# Mutating a nanobody against a Flavobacteriales HPt domain

The target was an HPt domain-containing protein from Flavobacteriales.

Target sequence: MEKLYTRKNLEVIANGDDSFVKLMLETFYSSCRKAMEEVKEALVSEDFETIGKIAHKIKPSVDTVAPALSESVRKVEAIPDNNDVELVQLFVESLSATLDQLQTDLG

Starting nanobody, numbered sequentially along the chain: QVQLAESGGGLVQPGGSLRLSCSASGGDFDIDSMGWYRQAPGKQRELVASILLYLLRKTNYADSVKGRFTISRDNVEKRVYLEMNNLKPEDTAVYYCNALIGLKQYWGQGTQVTVSS

Modelled complex:
Amino acid sequence: MEKLYTRKNLEVIANGDDSFVKLMLETFYSSCRKAMEEVKEALVSEDFETIGKIAHKIKPSVDTVAPALSESVRKVEAIPDNNDVELVQLFVESLSATLDQLQTDLG
Amino acid sequence: QVQLAESGGGLVQPGGSLRLSCSASGGDFDIDSMGWYRQAPGKQRELVASILLYLLRKTNYADSVKGRFTISRDNVEKRVYLEMNNLKPEDTAVYYCNALIGLKQYWGQGTQVTVSS
């Protein structure tokens, strides 16, 4: 199965401390699930400014752990300028798939 | 910018108890996880306990402290506690509070815990 996330950047940050890599992955999972719930709520209220801010907040974490989504998170960050809801939905689906795989691997 | 402050360290006899506290200040932040690390003289810093602050609320402990230490959070304030029971000389170390916002790390200045007869 193709990996949707990477440990490699975290291994550098943690300087070989595997328990810290695991904590950072668990933290990434938890923070991104929170972000996805906030995005879903903001979509219902059509609060695109908030969606852009959420994407901006998680962007460095996405770049570090799930770099395949780096372009997508930037498109969502720009959403207040164009209101393209499909971009937001695609990002949420892609990130959710990444988080599901991560959760399975973390146990 | 988040600042962390530890308190509650001190000198205690073997078998005793201490409660460490860590408070976060410096603005309104969604802290994603907090934890306690310790560093004994001549040793590397090691994770003692951690807690996720959202969704999972999962706690983790080093094997050497399981059943003796408990990490918990204050639901109203950005504060975590480490309850340390049945302390042993091996627990002597500087204890550091850690917080993650996303993957960015924040560290306290440390509090000394000394377990000695």

All structures and binding outcomes described here came from computational prediction, not from measurement.

Trial 1. The mutations were Y54D in CDR2 and L100I in CDR3. The nanobody's Tyr54 had rested against target Lys34, and its Leu100 against target Leu23 and Thr27. The variant ranked far worse than the starting sequence. The model could not place it reliably, so there were no new contacts to read and no way to separate the two changes.

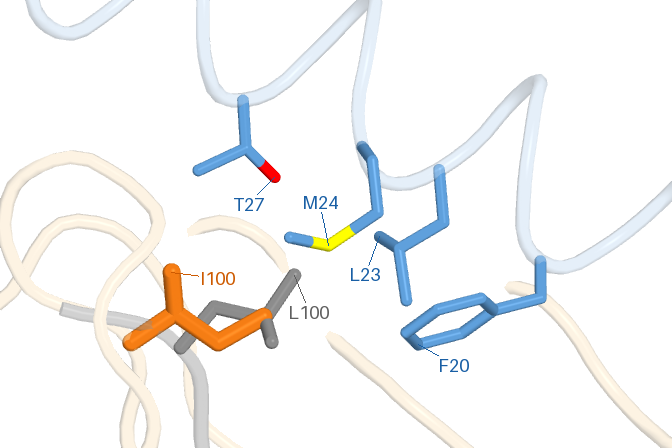
L100I near target Phe20, Leu23, Met24 and Thr27, with the old side chain in gray, the new one in orange and target residues in blue. These views use one predicted model apiece and draw its polar contacts as dashes; some don't hold up in repeat predictions, and the text doesn't count them.

Trial 2. L100I was paired with G102L, also in CDR3. Leu100 lay on target Leu23 and Thr27, while Gly102 only grazed target Thr27 and Ser61. Predicted binding was stronger, and this became the parent sequence. Ile100 added target Met24 to its contacts, and Leu102 leaned on target Lys57. The extra nonpolar contact probably outweighed three losses: nanobody Asp32 left target Ser31, Ser33 lost its hydrogen bond to target Thr27, and framework Tyr37 left target Phe20.

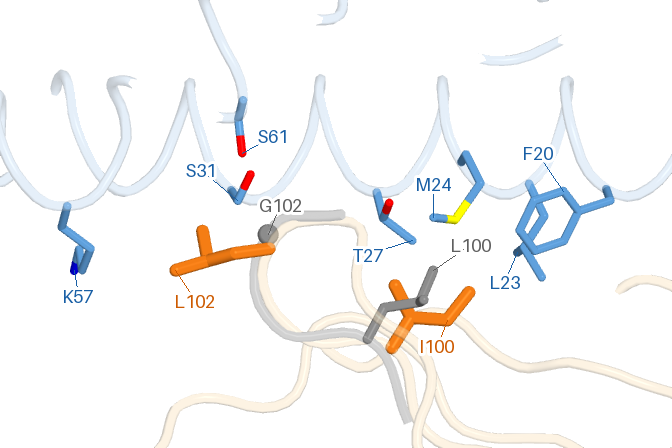
L100I and G102L with target Phe20, Leu23, Met24, Thr27, Ser31, Lys57 and Ser61.

Trial 3. I31F in CDR1 was combined with Y54D. Ile31 had no lasting target contact, whereas Tyr54 lay against target Lys34 and made a backbone hydrogen bond to target Ser30. Predicted affinity was lower. Phe31 found no partner, Asp54 hydrogen-bonded to Ser30 without packing on Lys34, and nanobody Leu55 came off target Arg33. Lost packing may have mattered, or the bulkier Phe31 may have disturbed its own loop.

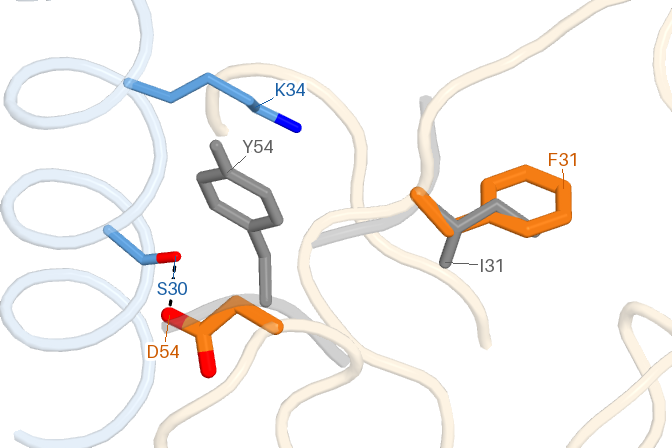
Y54D and I31F with target Ser30 and Lys34.

Trial 4. L52M and L103F altered two leucines. Leu52 in CDR2 had touched target Glu26, and Leu103 in CDR3 had sat among target Met24, Phe28, Ser61 and Thr64. By the model, this variant was far less likely to bind, and it had no dependable pose. A phenyl ring may have been too large for the space around position 103, although the more flexible Met52 could also have contributed.

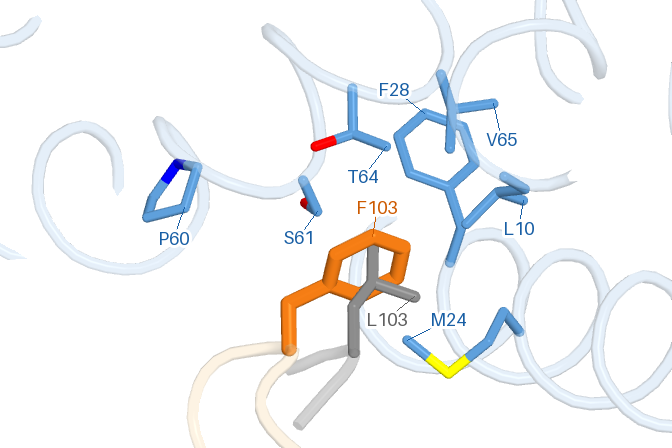
L103F among target Leu10, Met24, Phe28, Pro60, Ser61, Thr64 and Val65.

Trial 5. S33T added a methyl group in CDR1, and Y54F removed a hydroxyl in CDR2. Ser33 had just brushed target Leu23 and Thr27, and Tyr54 had contacted target Ser30 and Lys34. The pair ranked far worse, with no trustworthy placement. Phenylalanine could in principle have kept both the ring packing and the backbone hydrogen bond, so crowding by the branched Thr33 was a plausible, unproven cause.

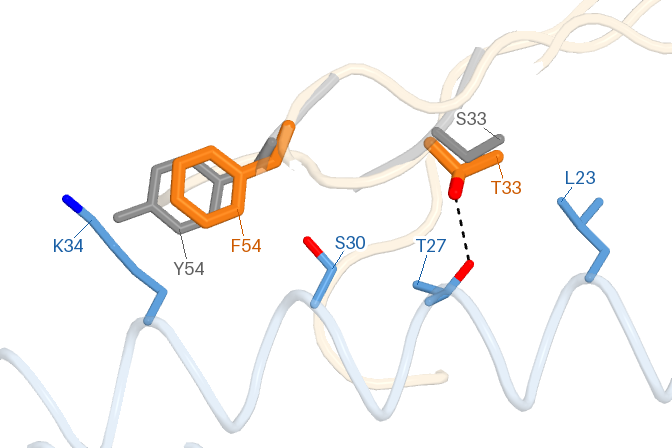
Y54F and S33T with target Leu23, Thr27, Ser30 and Lys34.

Trial 6. Y54N and K58Q put two amides into CDR2. Tyr54 had engaged target Ser30 and Lys34, and Lys58 had formed a salt bridge with target Glu26 while lying near the like-charged target Lys22. Predicted binding was weaker. Asn54 only skimmed target Ser30, Ser31 and Lys34, and Gln58 scarcely reached Glu26. A new backbone hydrogen bond from nanobody Leu55 to Ser30 apparently did not repay the lost salt bridge and ring contact.

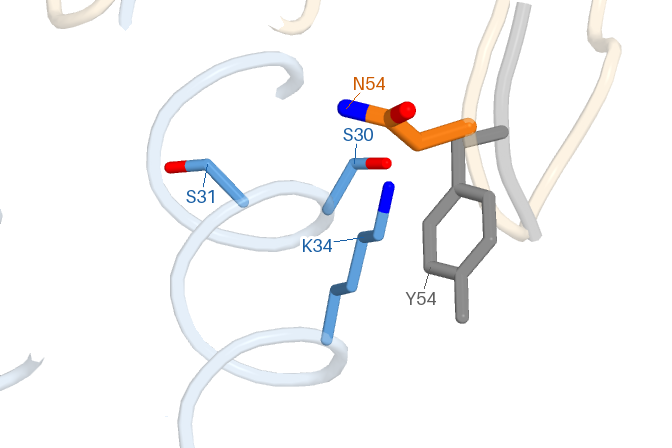
Y54N beside target Ser30, Ser31 and Lys34.

Trial 7. S33A was combined with Y54D. Ser33 was in slight contact with target Leu23 and Thr27, and Tyr54 still met target Ser30 and Lys34. The variant ranked better and became the parent sequence. Ala33 remained a light contact, Asp54 hydrogen-bonded to Ser30, and nanobody Lys58 now also packed against target Glu26. Nanobody Leu55 and Leu56 lost target Arg33 and Tyr29, respectively. Since Y54D had fared worse with I31F on the same parent, its partner mattered. Alanine perhaps suited a spot where the serine hydroxyl no longer bonded to the target.

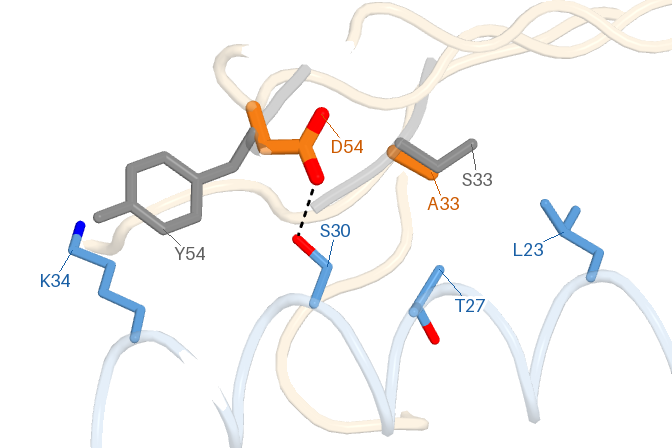
Y54D and S33A with target Leu23, Thr27, Ser30 and Lys34.

Trial 8. The mutations were D32Y in CDR1 and I100T. Asp32 had rested on target Thr27, and Ile100 had covered target Leu23, Met24 and Thr27. Predicted affinity was much lower, and the model settled on no clear binding mode. Threonine would have put a hydroxyl against a largely nonpolar patch, and tyrosine would have needed far more room than aspartate. Either could have been responsible.

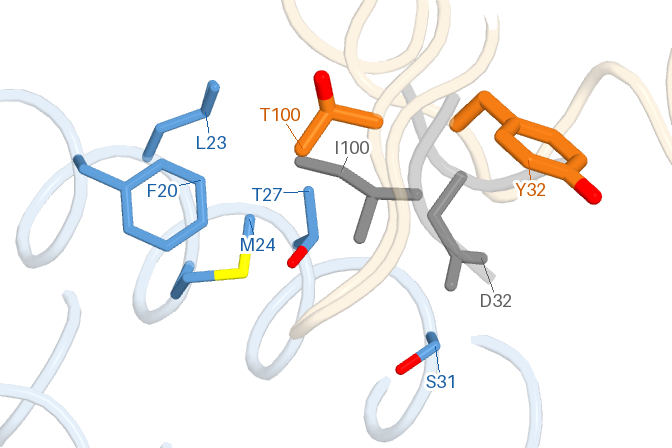
I100T and D32Y with target Phe20, Leu23, Met24, Thr27 and Ser31.

Trial 9. F29L in CDR1 accompanied L102Y. Phe29 had made no steady target contact, while Leu102 lay on target Lys57 and hydrogen-bonded through its backbone to target Ser61. This variant ranked worse. Leu29 stayed off the target, and Tyr102 spread over target Ser31, Lys57 and Ile58, without the bond to Ser61. Nanobody Asp30 also gained a salt bridge to Lys57. These mostly richer contacts did not explain the drop.

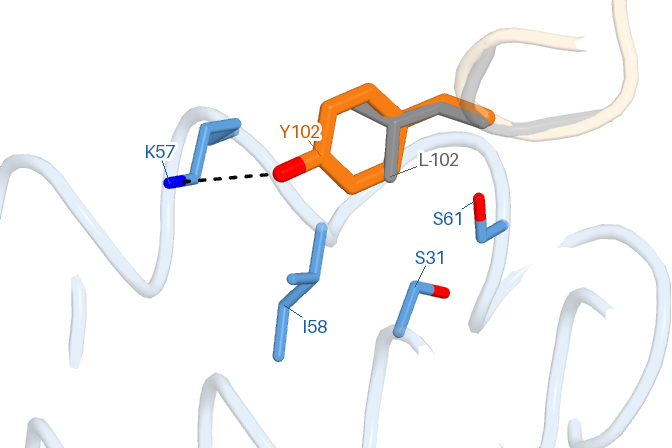
L102Y with target Ser31, Lys57, Ile58 and Ser61.

Trial 10. L52Y and I100Y introduced two tyrosines. Leu52 had lain against target Glu26, and Ile100 against target Leu23, Met24 and Thr27. The model found binding far less likely and gave no reliable complex. Both positions faced the same target helix, and large rings there may have held the nanobody away from it.

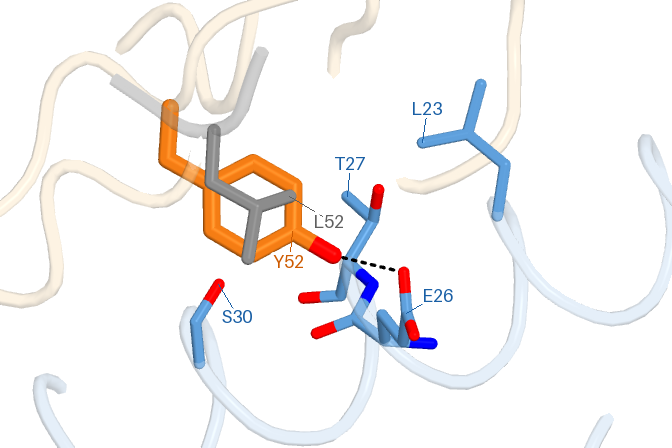
L52Y near target Leu23, Glu26, Thr27 and Ser30.

Trial 11. D30T and A33M both fell in CDR1. Asp30 had made a salt bridge with target Lys34, and Ala33 had lightly touched target Leu23 and Thr27. Predicted binding was much weaker, and the pose was uncertain. Threonine could not have kept the charge pair, and methionine may have overfilled position 33, as suspected for the smaller Thr33 earlier.

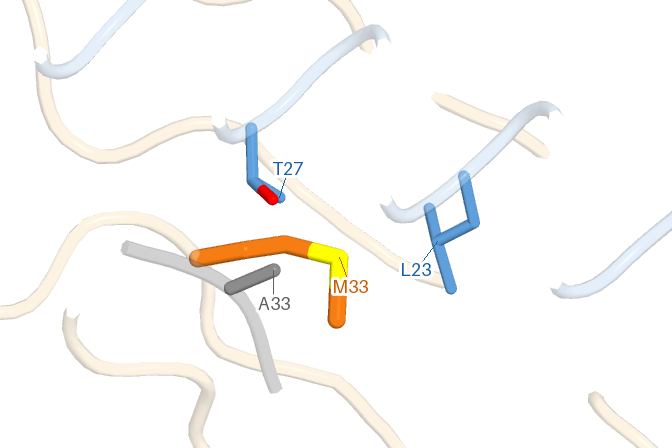
A33M next to target Leu23 and Thr27.

Trial 12. S50R and K58I moved a positive charge within CDR2. Ser50 had contacted target Leu23, while Lys58, close to target Lys22, had both packed and charge-paired with target Glu26. The result ranked far worse and could not be docked with confidence. Isoleucine removed any chance of that salt bridge, and arginine probably fitted poorly against the nonpolar Leu23.

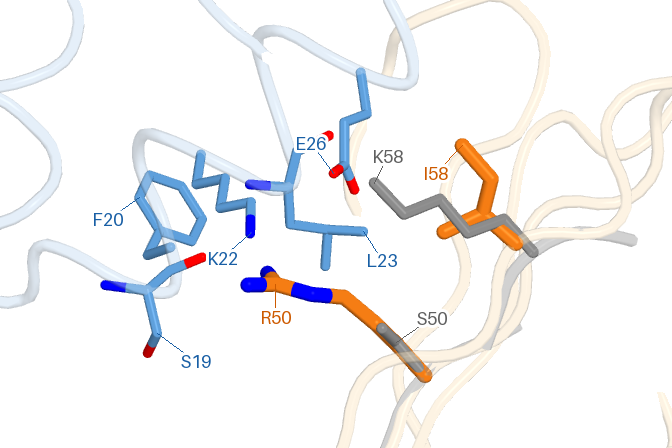
K58I and S50R, overlaid on the parent's pose, with target Ser19, Phe20, Lys22, Leu23 and Glu26.

Trial 13. A33N and D54E each lengthened a side chain. Ala33 had sat just against target Leu23 and Thr27, and Asp54 had hydrogen-bonded to target Ser30. Predicted affinity fell sharply, leaving no dependable structure. Asparagine fitted the pattern of larger residues faring poorly at position 33, though glutamate's extra methylene might also have spoiled the bond to Ser30.

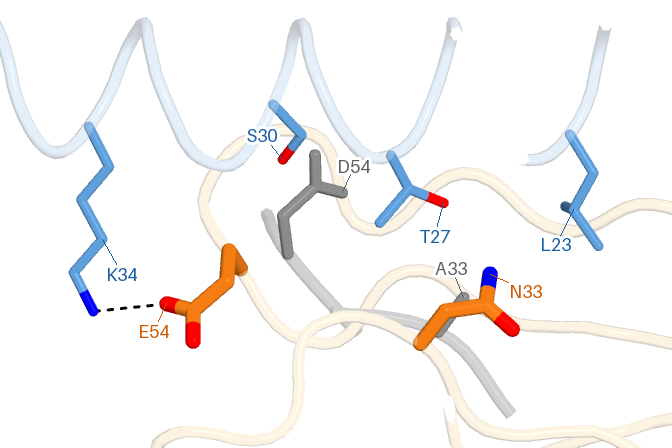
A33N and D54E with target Leu23, Thr27, Ser30 and Lys34.

Trial 14. D32L and K58N each removed a charge. Asp32 had touched target Thr27, and Lys58 had reached past target Lys22 to pair with target Glu26. By the model, the variant was much less likely to bind, and its placement was unresolved. The short, neutral Asn58 could not have replaced the salt bridge, a loss shared with Gln58 and Ile58. The effect of Leu32 could not be separated from it.

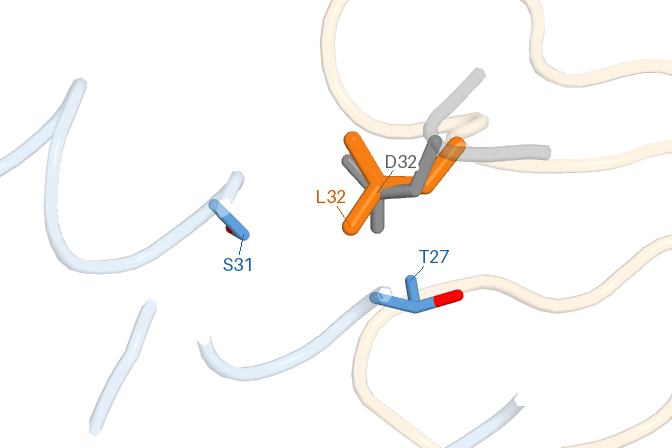
D32L beside target Thr27 and Ser31.

Trial 15. D54S was paired with L103T. Asp54 had bonded to target Ser30, and Leu103 had nestled among target Met24, Phe28, Ser61 and Thr64. The variant ranked far worse, with no convincing pose. The smaller, polar threonine would probably have left nonpolar surface uncovered, and serine may have been too short to stand in for aspartate.

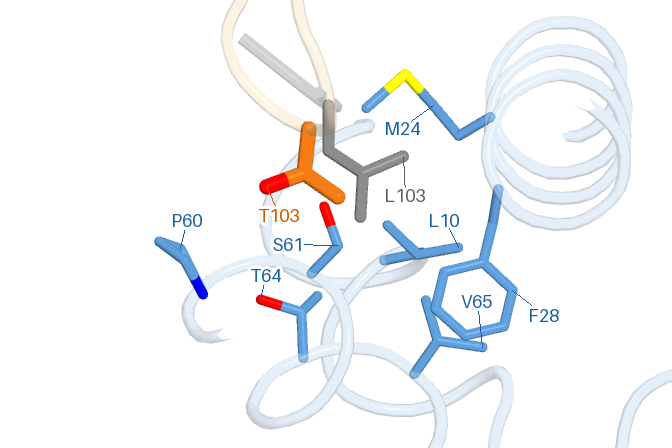
L103T among target Leu10, Met24, Phe28, Pro60, Ser61, Thr64 and Val65.

Trial 16. L102Y was combined with its CDR3 neighbor K104V. Leu102 had contacted target Lys57 and, through its backbone, target Ser61, whereas Lys104 had no regular partner. Predicted binding was far weaker. Tyr102 covered target Ser31, Lys57 and Ile58 and this time kept the Ser61 bond, while Val104 stayed clear of the target. The contacts again offered no explanation, but both Tyr102 variants had now fallen behind the leucine parent.

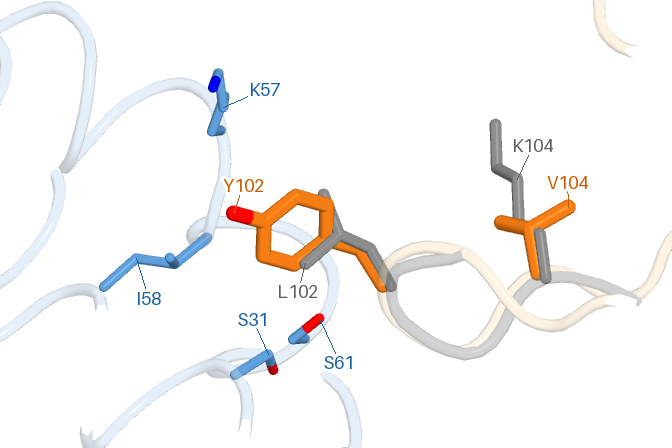
L102Y and K104V with target Ser31, Lys57, Ile58 and Ser61.

Trial 17. L56S and R57G shrank two adjacent CDR2 residues, neither of which had a steady target contact in the parent sequence. Predicted affinity was higher, and the variant became the new parent. Ser56 and Gly57 also stayed off the target, but nanobody Asp54 now packed against target Ser30 as well as bonding to it. The benefit was presumably indirect, perhaps because a more pliable loop let Asp54 settle closer.

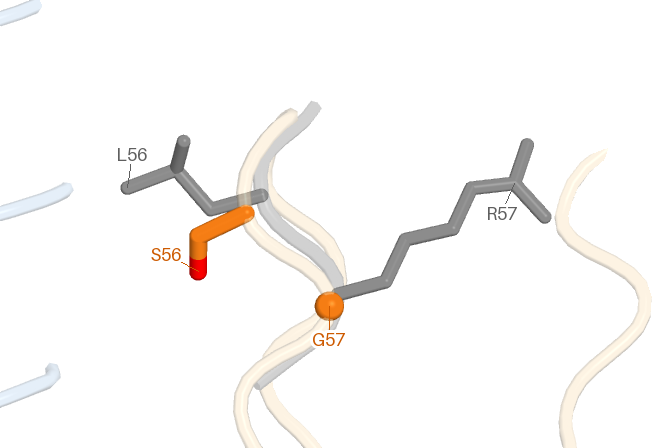
L56S and R57G, with no target residue near enough to be drawn.

Trial 18. The mutations were D32M and L103I. Asp32 had lain on target Thr27, and Leu103 on target Met24, Phe28, Ser61 and Thr64. The pair ranked far worse, and no reliable pose emerged. Isoleucine matched leucine in size but branched nearer the backbone, so shape may have mattered at position 103. Methionine, like tyrosine and leucine before it, may also have been a poor substitute for Asp32.

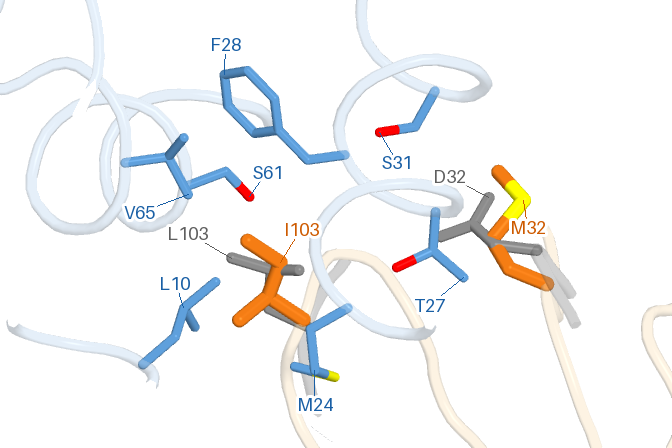
L103I and D32M with target Leu10, Met24, Thr27, Phe28, Ser31, Ser61 and Val65.

Trial 19. L52Q was combined with Q105L in CDR3. Leu52 had packed against target Glu26, and Gln105 against target Phe20 and Met24. The model rated binding far less likely. Gln52 hydrogen-bonded to Glu26, and Leu105 kept both of the glutamine's partners. Nanobody Leu102 regained its backbone bond to target Ser61, while Asp54 lost its packing on target Ser30. A polar bond may have been a poor exchange for leucine's fit at position 52, but the contacts hardly accounted for so large a fall.

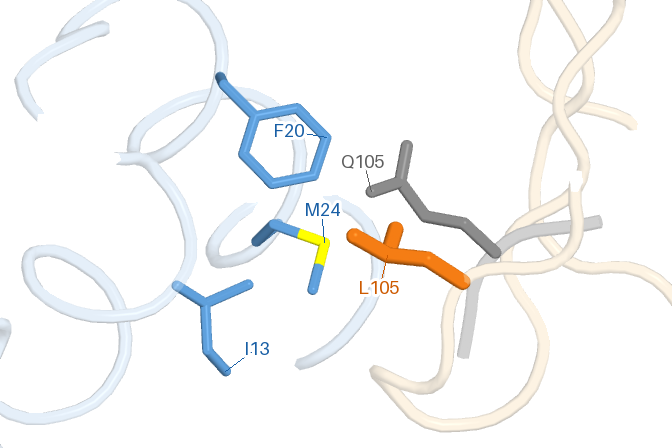
Q105L near target Ile13, Phe20 and Met24.

The best design was the one from trial 17, which carried S33A, Y54D, L56S, R57G, L100I and G102L. It ranked far better than the starting nanobody, and its interface was predicted with confidence.

Final sequence: QVQLAESGGGLVQPGGSLRLSCSASGGDFDIDAMGWYRQAPGKQRELVASILLDLSGKTNYADSVKGRFTISRDNVEKRVYLEMNNLKPEDTAVYYCNAIILLKQYWGQGTQVTVSS

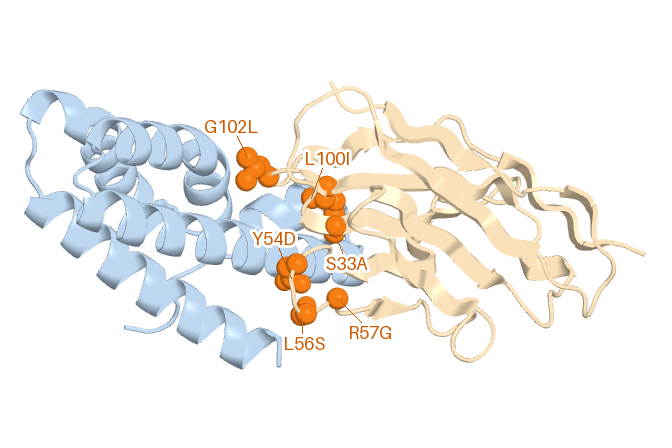
The whole final complex, with the target in pale blue, the nanobody in pale orange and the side chains that differ from the start as orange spheres.

Because every trial changed two residues, the preferences of individual positions remained inferences. The predictions favored compact aliphatic side chains in CDR3 against the target's helices: Ile100 on Leu23, Met24 and Thr27, Leu102 on Lys57, and Leu103 among Met24, Phe28, Ser61 and Thr64. Nanobody Gln105 extended this patch to target Phe20 and Met24.

Around that core, they favored two salt bridges, from nanobody Asp30 to target Lys34 and from nanobody Lys58 to target Glu26. The remaining contacts were Asp32 on target Thr27, Ser50 on target Leu23, Leu52 on target Glu26, and Asp54 hydrogen-bonded to target Ser30, although Asp54 appeared in an improvement only alongside Ala33. Small residues were preferred at position 33 and, off the interface, at 56 and 57.

The predictions argued against anything larger than serine at nanobody position 33, aromatic rings at 100, 102 or 103, threonine at 100 or 103, and loss of either salt bridge. Every variant that replaced Asp32, Leu52 or Leu103 ranked far worse, even when the substitution was conservative. On this target, the model favored closely fitting side chains over larger ones, even where the larger ones touched more residues.